# Mutating an antibody Fv against a gamma-glutamylcyclotransferase family protein

The target was a gamma-glutamylcyclotransferase family protein from Bacillaceae.

Target sequence (residues written without a prefix): MHKVFVYGTLRKGGTNEHYLKGASCISNQCWTFGELHDTGFGYPAIKQHPSFKVFGEIYEIDDEQLKLVDELEDYEEGRENNLYDRIKMTVYTNEGEEEVFVYLGRNQLFEKSCLVESGDWLKYLLGE

Starting Fv (H: heavy, L: light, each numbered sequentially): VH: QVQLVQSGAEVKKPGASVKVSCKASGYTFTNSYIHWVRQAPGQGLEYMGWINRLTGYANYAQKFQGRVTMTRDTSISTVYMEVRRLRSDDTAVYYCATGPYGIEVWGQGTLVTVSS VL: DIVMTQSPSSLSASVGDRVTITCRASQNIRRWLHWYQHEPGKAPKLLIYAADNLEGGVTSRFSGSGSGTDFTLTISTLQPEDFATYYCLQANYESLTFGGGTKVDIK

Predicted complex (target, then binder):
Amino acid sequence: MHKVFVYGTLRKGGTNEHYLKGASCISNQCWTFGELHDTGFGYPAIKQHPSFKVFGEIYEIDDEQLKLVDELEDYEEGRENNLYDRIKMTVYTNEGEEEVFVYLGRNQLFEKSCLVESGDWLKYLLGE
Amino acid sequence: QVQLVQSGAEVKKPGASVKVSCKASGYTFTNSYIHWVRQAPGQGLEYMGWINRLTGYANYAQKFQGRVTMTRDTSISTVYMEVRRLRSDDTAVYYCATGPYGIEVWGQGTLVTVSS
Amino acid sequence: DIVMTQSPSSLSASVGDRVTITCRASQNIRRWLHWYQHEPGKAPKLLIYAADNLEGGVTSRFSGSGSGTDFTLTISTLQPEDFATYYCLQANYESLTFGGGTKVDIK
Repeated sequence: MHKVFVYGTLRKGGTNEHYLKGASCISNQCWTFGELHDTGFGYPAIKQHPSFKVFGEIYEIDDEQLKLVDELEDYEEGRENNLYDRIKMTVYTNEGEEEVFVYLGRNQLFEKSCLVESGDWLKYLLGE
Repeated sequence: QVQLVQSGAEVKKPGASVKVSCKASGYTFTNSYIHWVRQAPGQGLEYMGWINRLTGYANYAQKFQGRVTMTRDTSISTVYMEVRRLRSDDTAVYYCATGPYGIEVWGQGTLVTVSS
Repeated sequence: DIVMTQSPSSLSASVGDRVTITCRASQNIRRWLHWYQHEPGKAPKLLIYAADNLEGGVTSRFSGSGSGTDFTLTISTLQPEDFATYYCLQANYESLTFGGGTKVDIK
């Protein structure tokens, strides 16, 4: 079983939430440090930044679900041209902190991106 | 609470390199980013860059790009900052720092003296 | 990297004085500016984060204001323990930048 932090289309209410159907939600109010960007392609990406918060949810998923999420994020271990990289990062919850998988955007996703100041993708889509 | 412990003072000759360590211990609500800041005698604080200790990704201030390398060893919760091709004006106290709101928790500092 | 211009570089003041220190950023940094107090031989101490938020345990004599490019730290009634050097730090961009510092000395 793997813990994954989701902050965009995979969140509850997001366009890809069905990828996590049946998975246990460990936390629905959590965050990691980073800068959230609207890529302009209909989905967000986290750019590493020490100062800002990106809000999301933690799910516990099995190896098969992880493989499907990797495919969605265009991530393959060892591949040089991934869209995202899957890396462990610290995520903060009401219960404390955990090191969980996070999908970080690679540089090409930020070339024409814009900052999501709130750090919250679903609020951003609602015009907040 | 987070505590940052740095390696001891060093004396180096011009042209040498120095590698300062910073070990993190104790945890409550701290991020994975470790900042490096220095202060030369009689000068202000100078930001050097940061490393994300979990990803290994680092960002360097423009002045230090190409001369400074930050690395980590996750097995011992330690980050390193190396300055190469030392000059006399690299004499300074070097600090590592972290915190949930900006740079809040500081190591004790490491004096690096560069003299002929 | 952006430039943080801090003014004045030094000032002399008496206990009880109101002290104002400014920082100007070369680019918009929104509200992501922090203020630090630094005494020789000690680690810097965070006073104000994100322009106007007082750090826990810091006396309310300190306050911050501003957004965008112009920021101010104010000490309402200077006390003996406030004679130190003060720095602003921008944290909006990936490479953070300190201002040049303001030394506050006894008049």

All structures and binding calls here came from prediction, and none was measured.

## H:Y57N

The first variant carried H:Y57N and was predicted to bind far more loosely than the starting design. In CDR-H2, the ring of H:Y57 had rested against target loop residue Q48. With asparagine, the complex could not be modelled reliably. A short amide probably could not replace the broad surface that tyrosine offered to Q48.

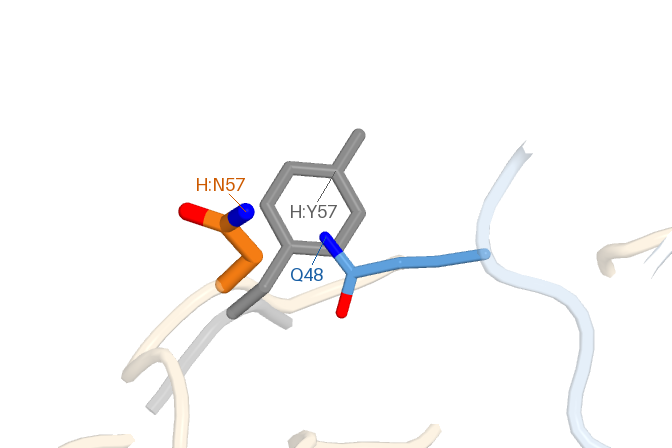
H:Y57N beside Q48, with the old side chain gray, the new one orange and target residues blue. These views use one predicted model apiece and draw its polar contacts as dashes; a bond that most other predictions lack is treated as absent in the text.

## L:A91Q

Computationally, the L:A91Q variant bound much less favorably than the starting design. L:A91, in CDR-L3, had hydrogen-bonded to S51 through its backbone, and the variant had no dependable binding geometry. A backbone bond requires close approach, which the longer glutamine may have obstructed.

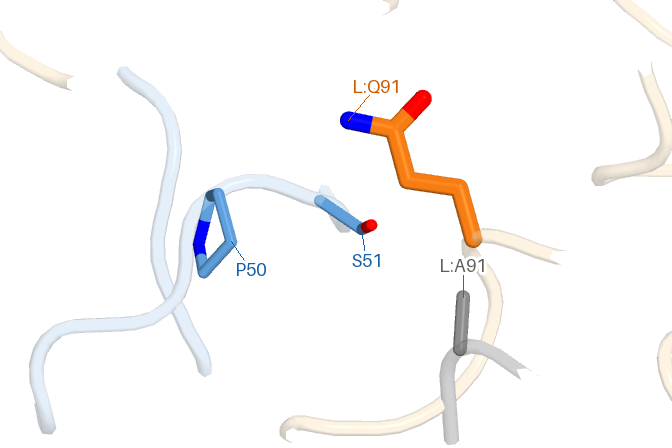
L:A91Q with target residues P50 and S51.

## H:N52Q/L:Y93S

For H:N52Q/L:Y93S, the predicted call was reduced binding. H:N52 in CDR-H2 had hydrogen-bonded to Q48, and the backbone of L:Y93 in CDR-L3 to H49. The variant's placement was too uncertain to read contacts from. Glutamine's extra methylene might have misplaced the amide, but the two mutations could not be judged separately.

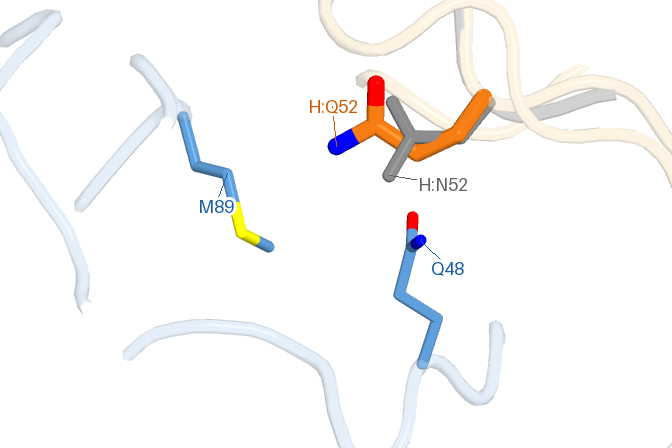
H:N52Q with target residues Q48 and M89.

## L:A91Y

L:A91Y gave a looser predicted binder than the starting design. As with glutamine, no trustworthy complex emerged to show whether the backbone bond to S51 survived. Both an amide and an aromatic ring had now scored below alanine, suggesting limited room beside this target loop.

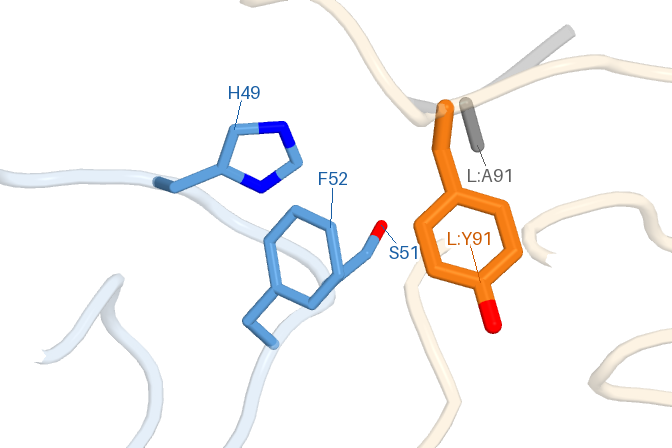
L:A91Y with target residues H49, S51 and F52.

## H:P100F

In the calculations, H:P100F bound favorably compared with the starting design. Proline at this CDR-H3 position had only grazed F33, whereas phenylalanine nestled against W31, F33 and Y92. These aromatic strand residues offered a largely nonpolar surface, and covering it probably explained the gain. This variant became the best design so far.

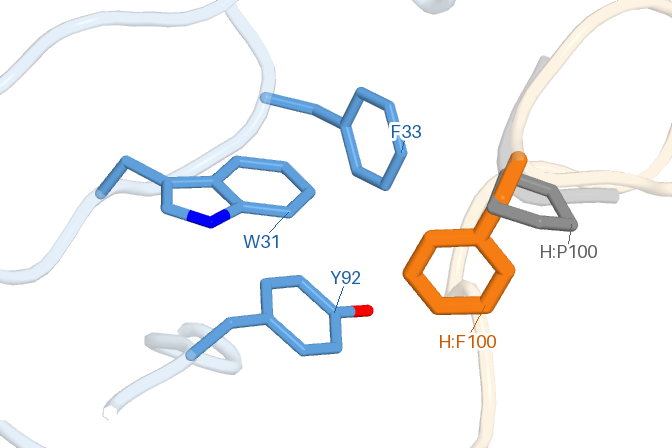
H:P100F with target residues W31, F33 and Y92.

## H:T28S/L:L96A

With H:T28S/L:L96A, predicted binding was essentially unchanged from the best design so far. Threonine and serine at this CDR-H1 position both just brushed E97. In CDR-L3, L:L96 had lightly touched P50, while alanine made no lasting target contact.

The backbone bond from L:A91 to S51 also disappeared, so it was apparently dispensable here. Neither mutation was kept.

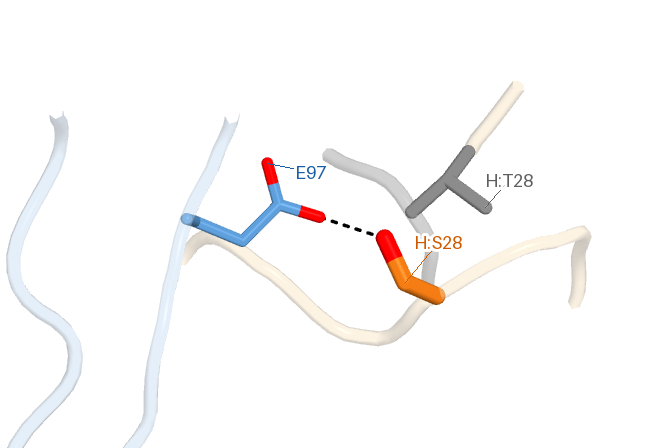
H:T28S with target residue E97.

## H:F100I

The H:F100I variant was modelled as about as tight a binder as the best design so far. Isoleucine lay against W31, F33 and Y92 just as phenylalanine had, suggesting that the patch needed hydrophobic bulk more than a ring. Elsewhere, H:T30 lost its backbone bond to Y92 and H:L54 lost contact with T90, at no evident net cost. H:F100 stayed.

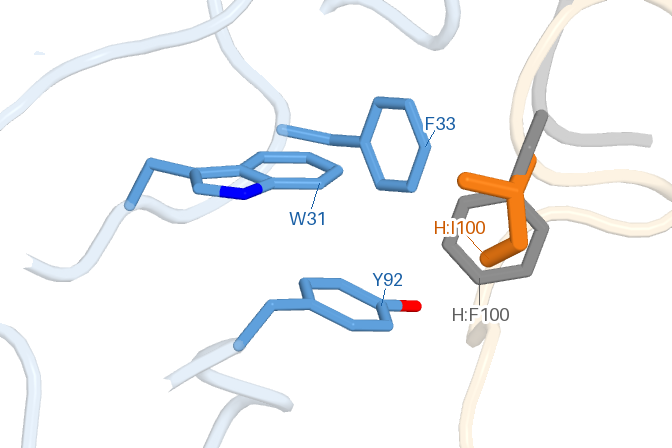
H:F100I with target residues W31, F33 and Y92.

## H:N52R/H:Y57P

Computationally, H:N52R/H:Y57P fell far below the best design so far. Both CDR-H2 residues had engaged Q48, the asparagine by hydrogen bonding and the tyrosine by packing. No reliable complex was obtained for the variant. Arginine is long and charged, and proline removes the ring while constraining the backbone, so either could have disturbed the fit.

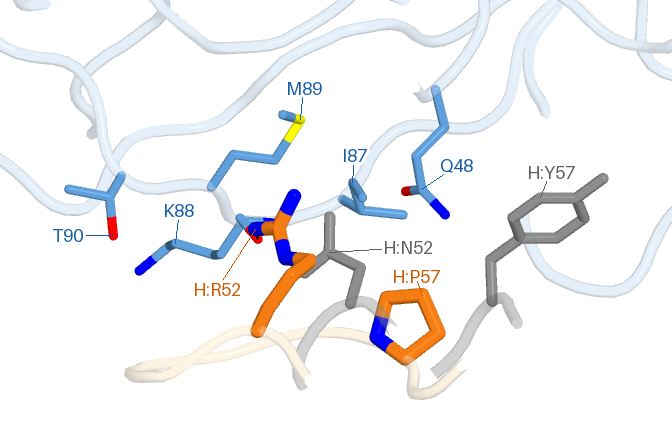
H:N52R/H:Y57P with target residues Q48, I87, K88, M89 and T90.

## H:F29Y

The call for H:F29Y was no real change in predicted binding. H:F29, in CDR-H1, had leaned on Y92 and bonded to E97 through its backbone. Tyrosine kept only a glancing contact with E97, and the contacts did not explain why this cost so little. Phenylalanine was retained.

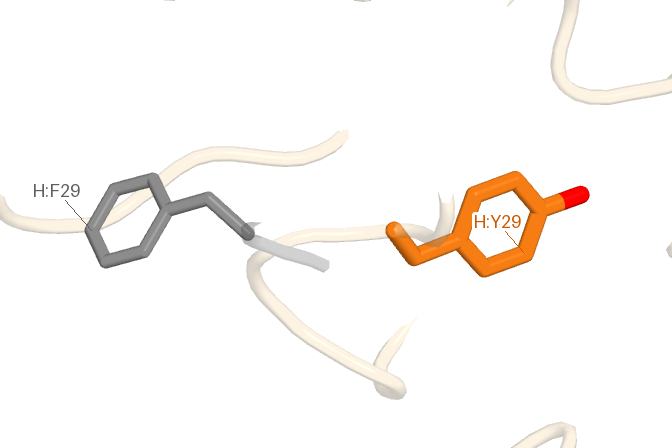
H:F29Y, with the old binder laid onto the new pose and no target residue close enough to draw.

## H:S32Y

H:S32Y produced a tighter predicted binder than the best design so far. The CDR-H1 serine had scarcely reached Y92. Tyrosine settled against F33, M89, T90 and Y92, and hydrogen-bonded to the target's T32 and the backbone of F33. It probably suited these strands because its ring could cover nonpolar surface while its hydroxyl found polar partners.

The gain came despite lost packing between H:Y33 and Q48, H:L54 and E99, and H:T55 and M89. H:Y32 was carried forward alongside H:F100.

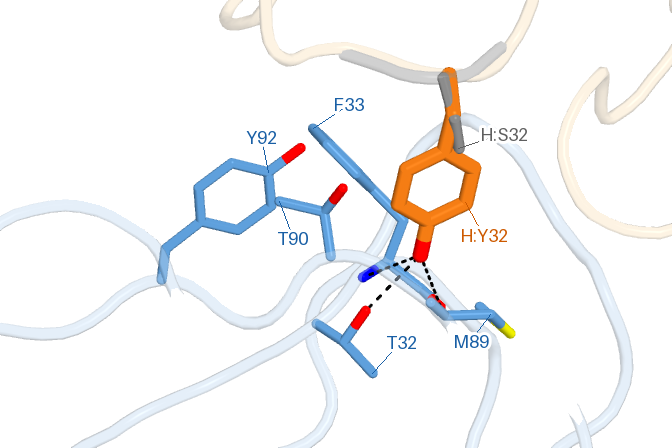
H:S32Y with target residues T32, F33, M89, T90 and Y92.

## H:N31F/H:Y32W

In the modelling, H:N31F/H:Y32W bound much less favorably than the best design so far. H:N31 had sat against F33, next to the tyrosine just introduced, and the variant could not be placed on the target with any certainty. Tryptophan is bulkier than tyrosine and lacks its hydroxyl, and a neighboring phenylalanine may have added crowding. The loss could not be assigned to either alone.

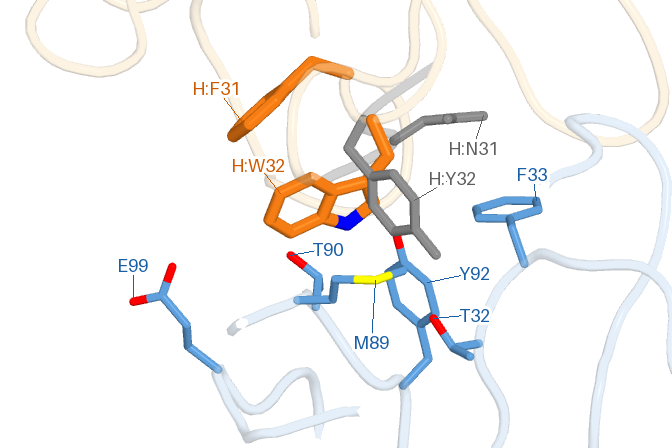
H:N31F/H:Y32W laid onto the earlier design's pose, with target residues T32, F33, M89, T90, Y92 and E99.

## H:T55L/L:E94D

For H:T55L/L:E94D, the prediction was a large drop in binding. H:T55, in CDR-H2, had hydrogen-bonded to Q48 and packed against Q48 and I87. Leucine, with no hydroxyl, kept only the I87 contact. In CDR-L3, L:E94 had formed a salt bridge with K47, whereas the shorter aspartate merely skimmed H49.

A new hydrogen bond from H:Y33 to Q48 evidently did not compensate. Either lost polar interaction could have mattered, and the pair was dropped.

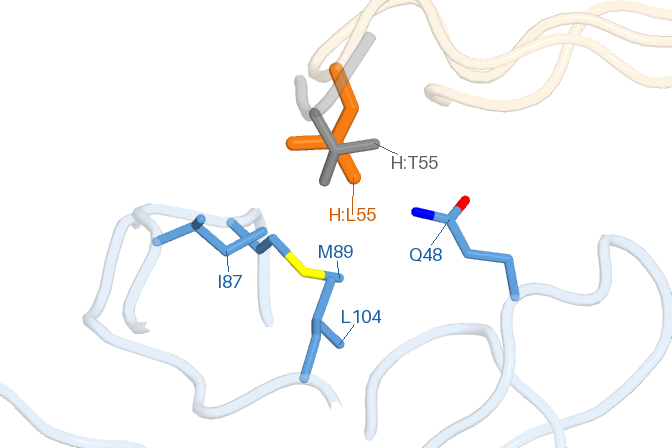
H:T55L with target residues Q48, I87, M89 and L104.

## H:L54Q

The H:L54Q variant was predicted to bind about as tightly as the best design so far. The CDR-H2 leucine had lain against M89 and T90. Glutamine kept the M89 contact and hydrogen-bonded to E99 and to both the side chain and backbone of T90. Polar groups must shed water to form such bonds, which may explain the even trade. H:L54 stayed.

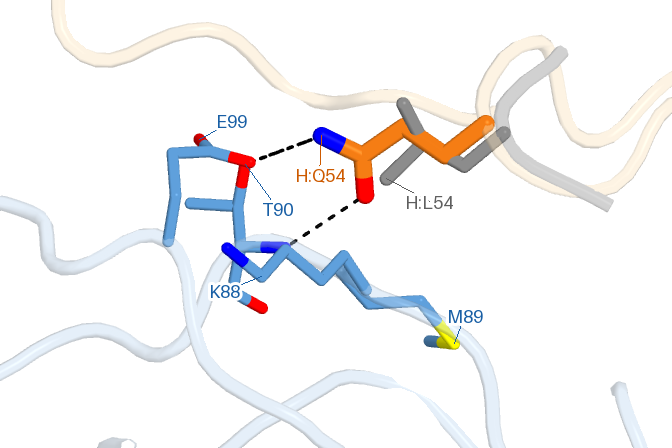
H:L54Q with target residues K88, M89, T90 and E99.

## H:T55S/L:Y93A

Computationally, H:T55S/L:Y93A bound better than the best design so far. Serine preserved the hydrogen bond to Q48 while giving up threonine's packing against Q48 and I87. L:Y93 had by now retained only a faint contact with H49, and alanine restored the backbone bond to it.

Smaller side chains may have let the loops seat more closely, though neither mutation was tested alone. Both were carried forward.

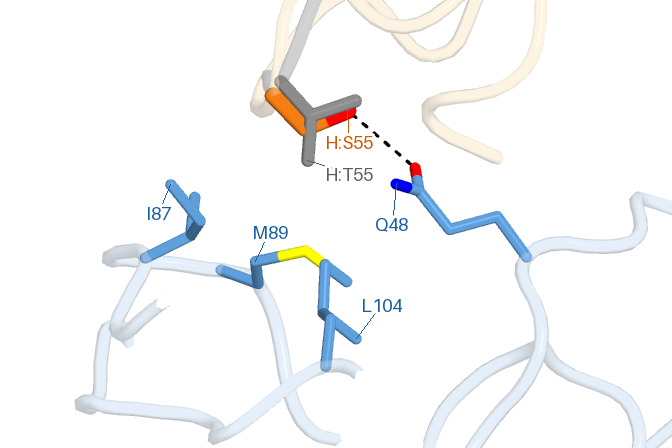
H:T55S with target residues Q48, I87, M89 and L104.

## H:F29Y

On this background, the predicted call for H:F29Y was sharply reduced binding. H:F29 now rested against G96 and E97, with a backbone bond to E97. Tyrosine kept only the packing against E97.

The same mutation had been neutral earlier despite also losing that bond, so the contacts did not fully explain the drop. The intervening mutations may have left less room for an added hydroxyl. H:F29 was kept.

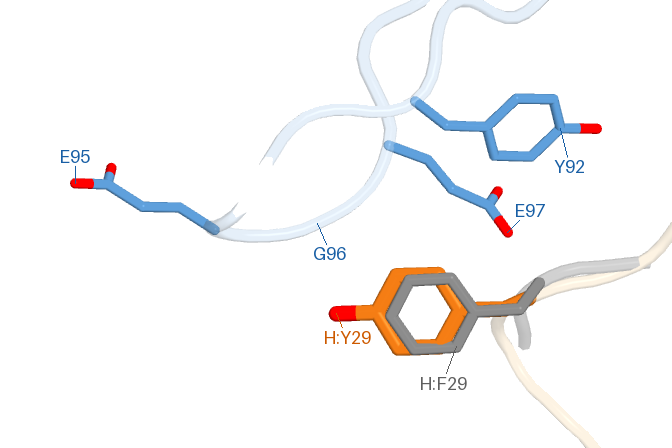
H:F29Y with target residues Y92, E95, G96 and E97.

## The resulting design

The best design overall carried H:S32Y/H:T55S/H:P100F/L:Y93A. It was predicted to bind far better than the start, with a confidently modelled interface.

Final sequence: VH: QVQLVQSGAEVKKPGASVKVSCKASGYTFTNYYIHWVRQAPGQGLEYMGWINRLSGYANYAQKFQGRVTMTRDTSISTVYMEVRRLRSDDTAVYYCATGFYGIEVWGQGTLVTVSS VL: DIVMTQSPSSLSASVGDRVTITCRASQNIRRWLHWYQHEPGKAPKLLIYAADNLEGGVTSRFSGSGSGTDFTLTISTLQPEDFATYYCLQANAESLTFGGGTKVDIK

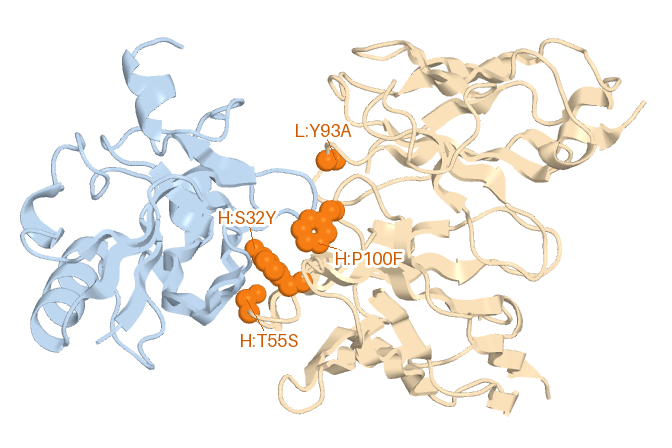
The final complex, with the target pale blue, the binder pale orange and side chains that differ from the start as orange spheres.

## What this target wants from a binder

The predictions favored covering the target's aromatic strand surface. That meant a sizeable hydrophobe at H:100, either phenylalanine or isoleucine, against W31, F33 and Y92. It also meant tyrosine at H:32, combining ring packing with hydrogen bonds to T32 and the F33 backbone. Nearby, phenylalanine was the safer choice at H:29, while H:54 accepted leucine or glutamine.

Along the loop from Q48 to F52, the models favored compact side chains and well-placed polar groups. H:N52 and H:S55 bonded to Q48, with the H:Y57 ring alongside. L:A91, L:N92 and L:A93 contributed backbone bonds, and L:E94 reached neighboring K47. H:Y33, H:H35, H:W50 and L:W32 also lined this loop but were never varied.

The predictions argued against enlarging L:A91 or replacing the H:Y57 ring. Longer residues at H:52, extra bulk at H:31 and H:32, leucine at H:55 and aspartate at L:94 also fared poorly, though only in paired mutations. Even a previously neutral substitution needed rechecking once the rest of the interface had changed.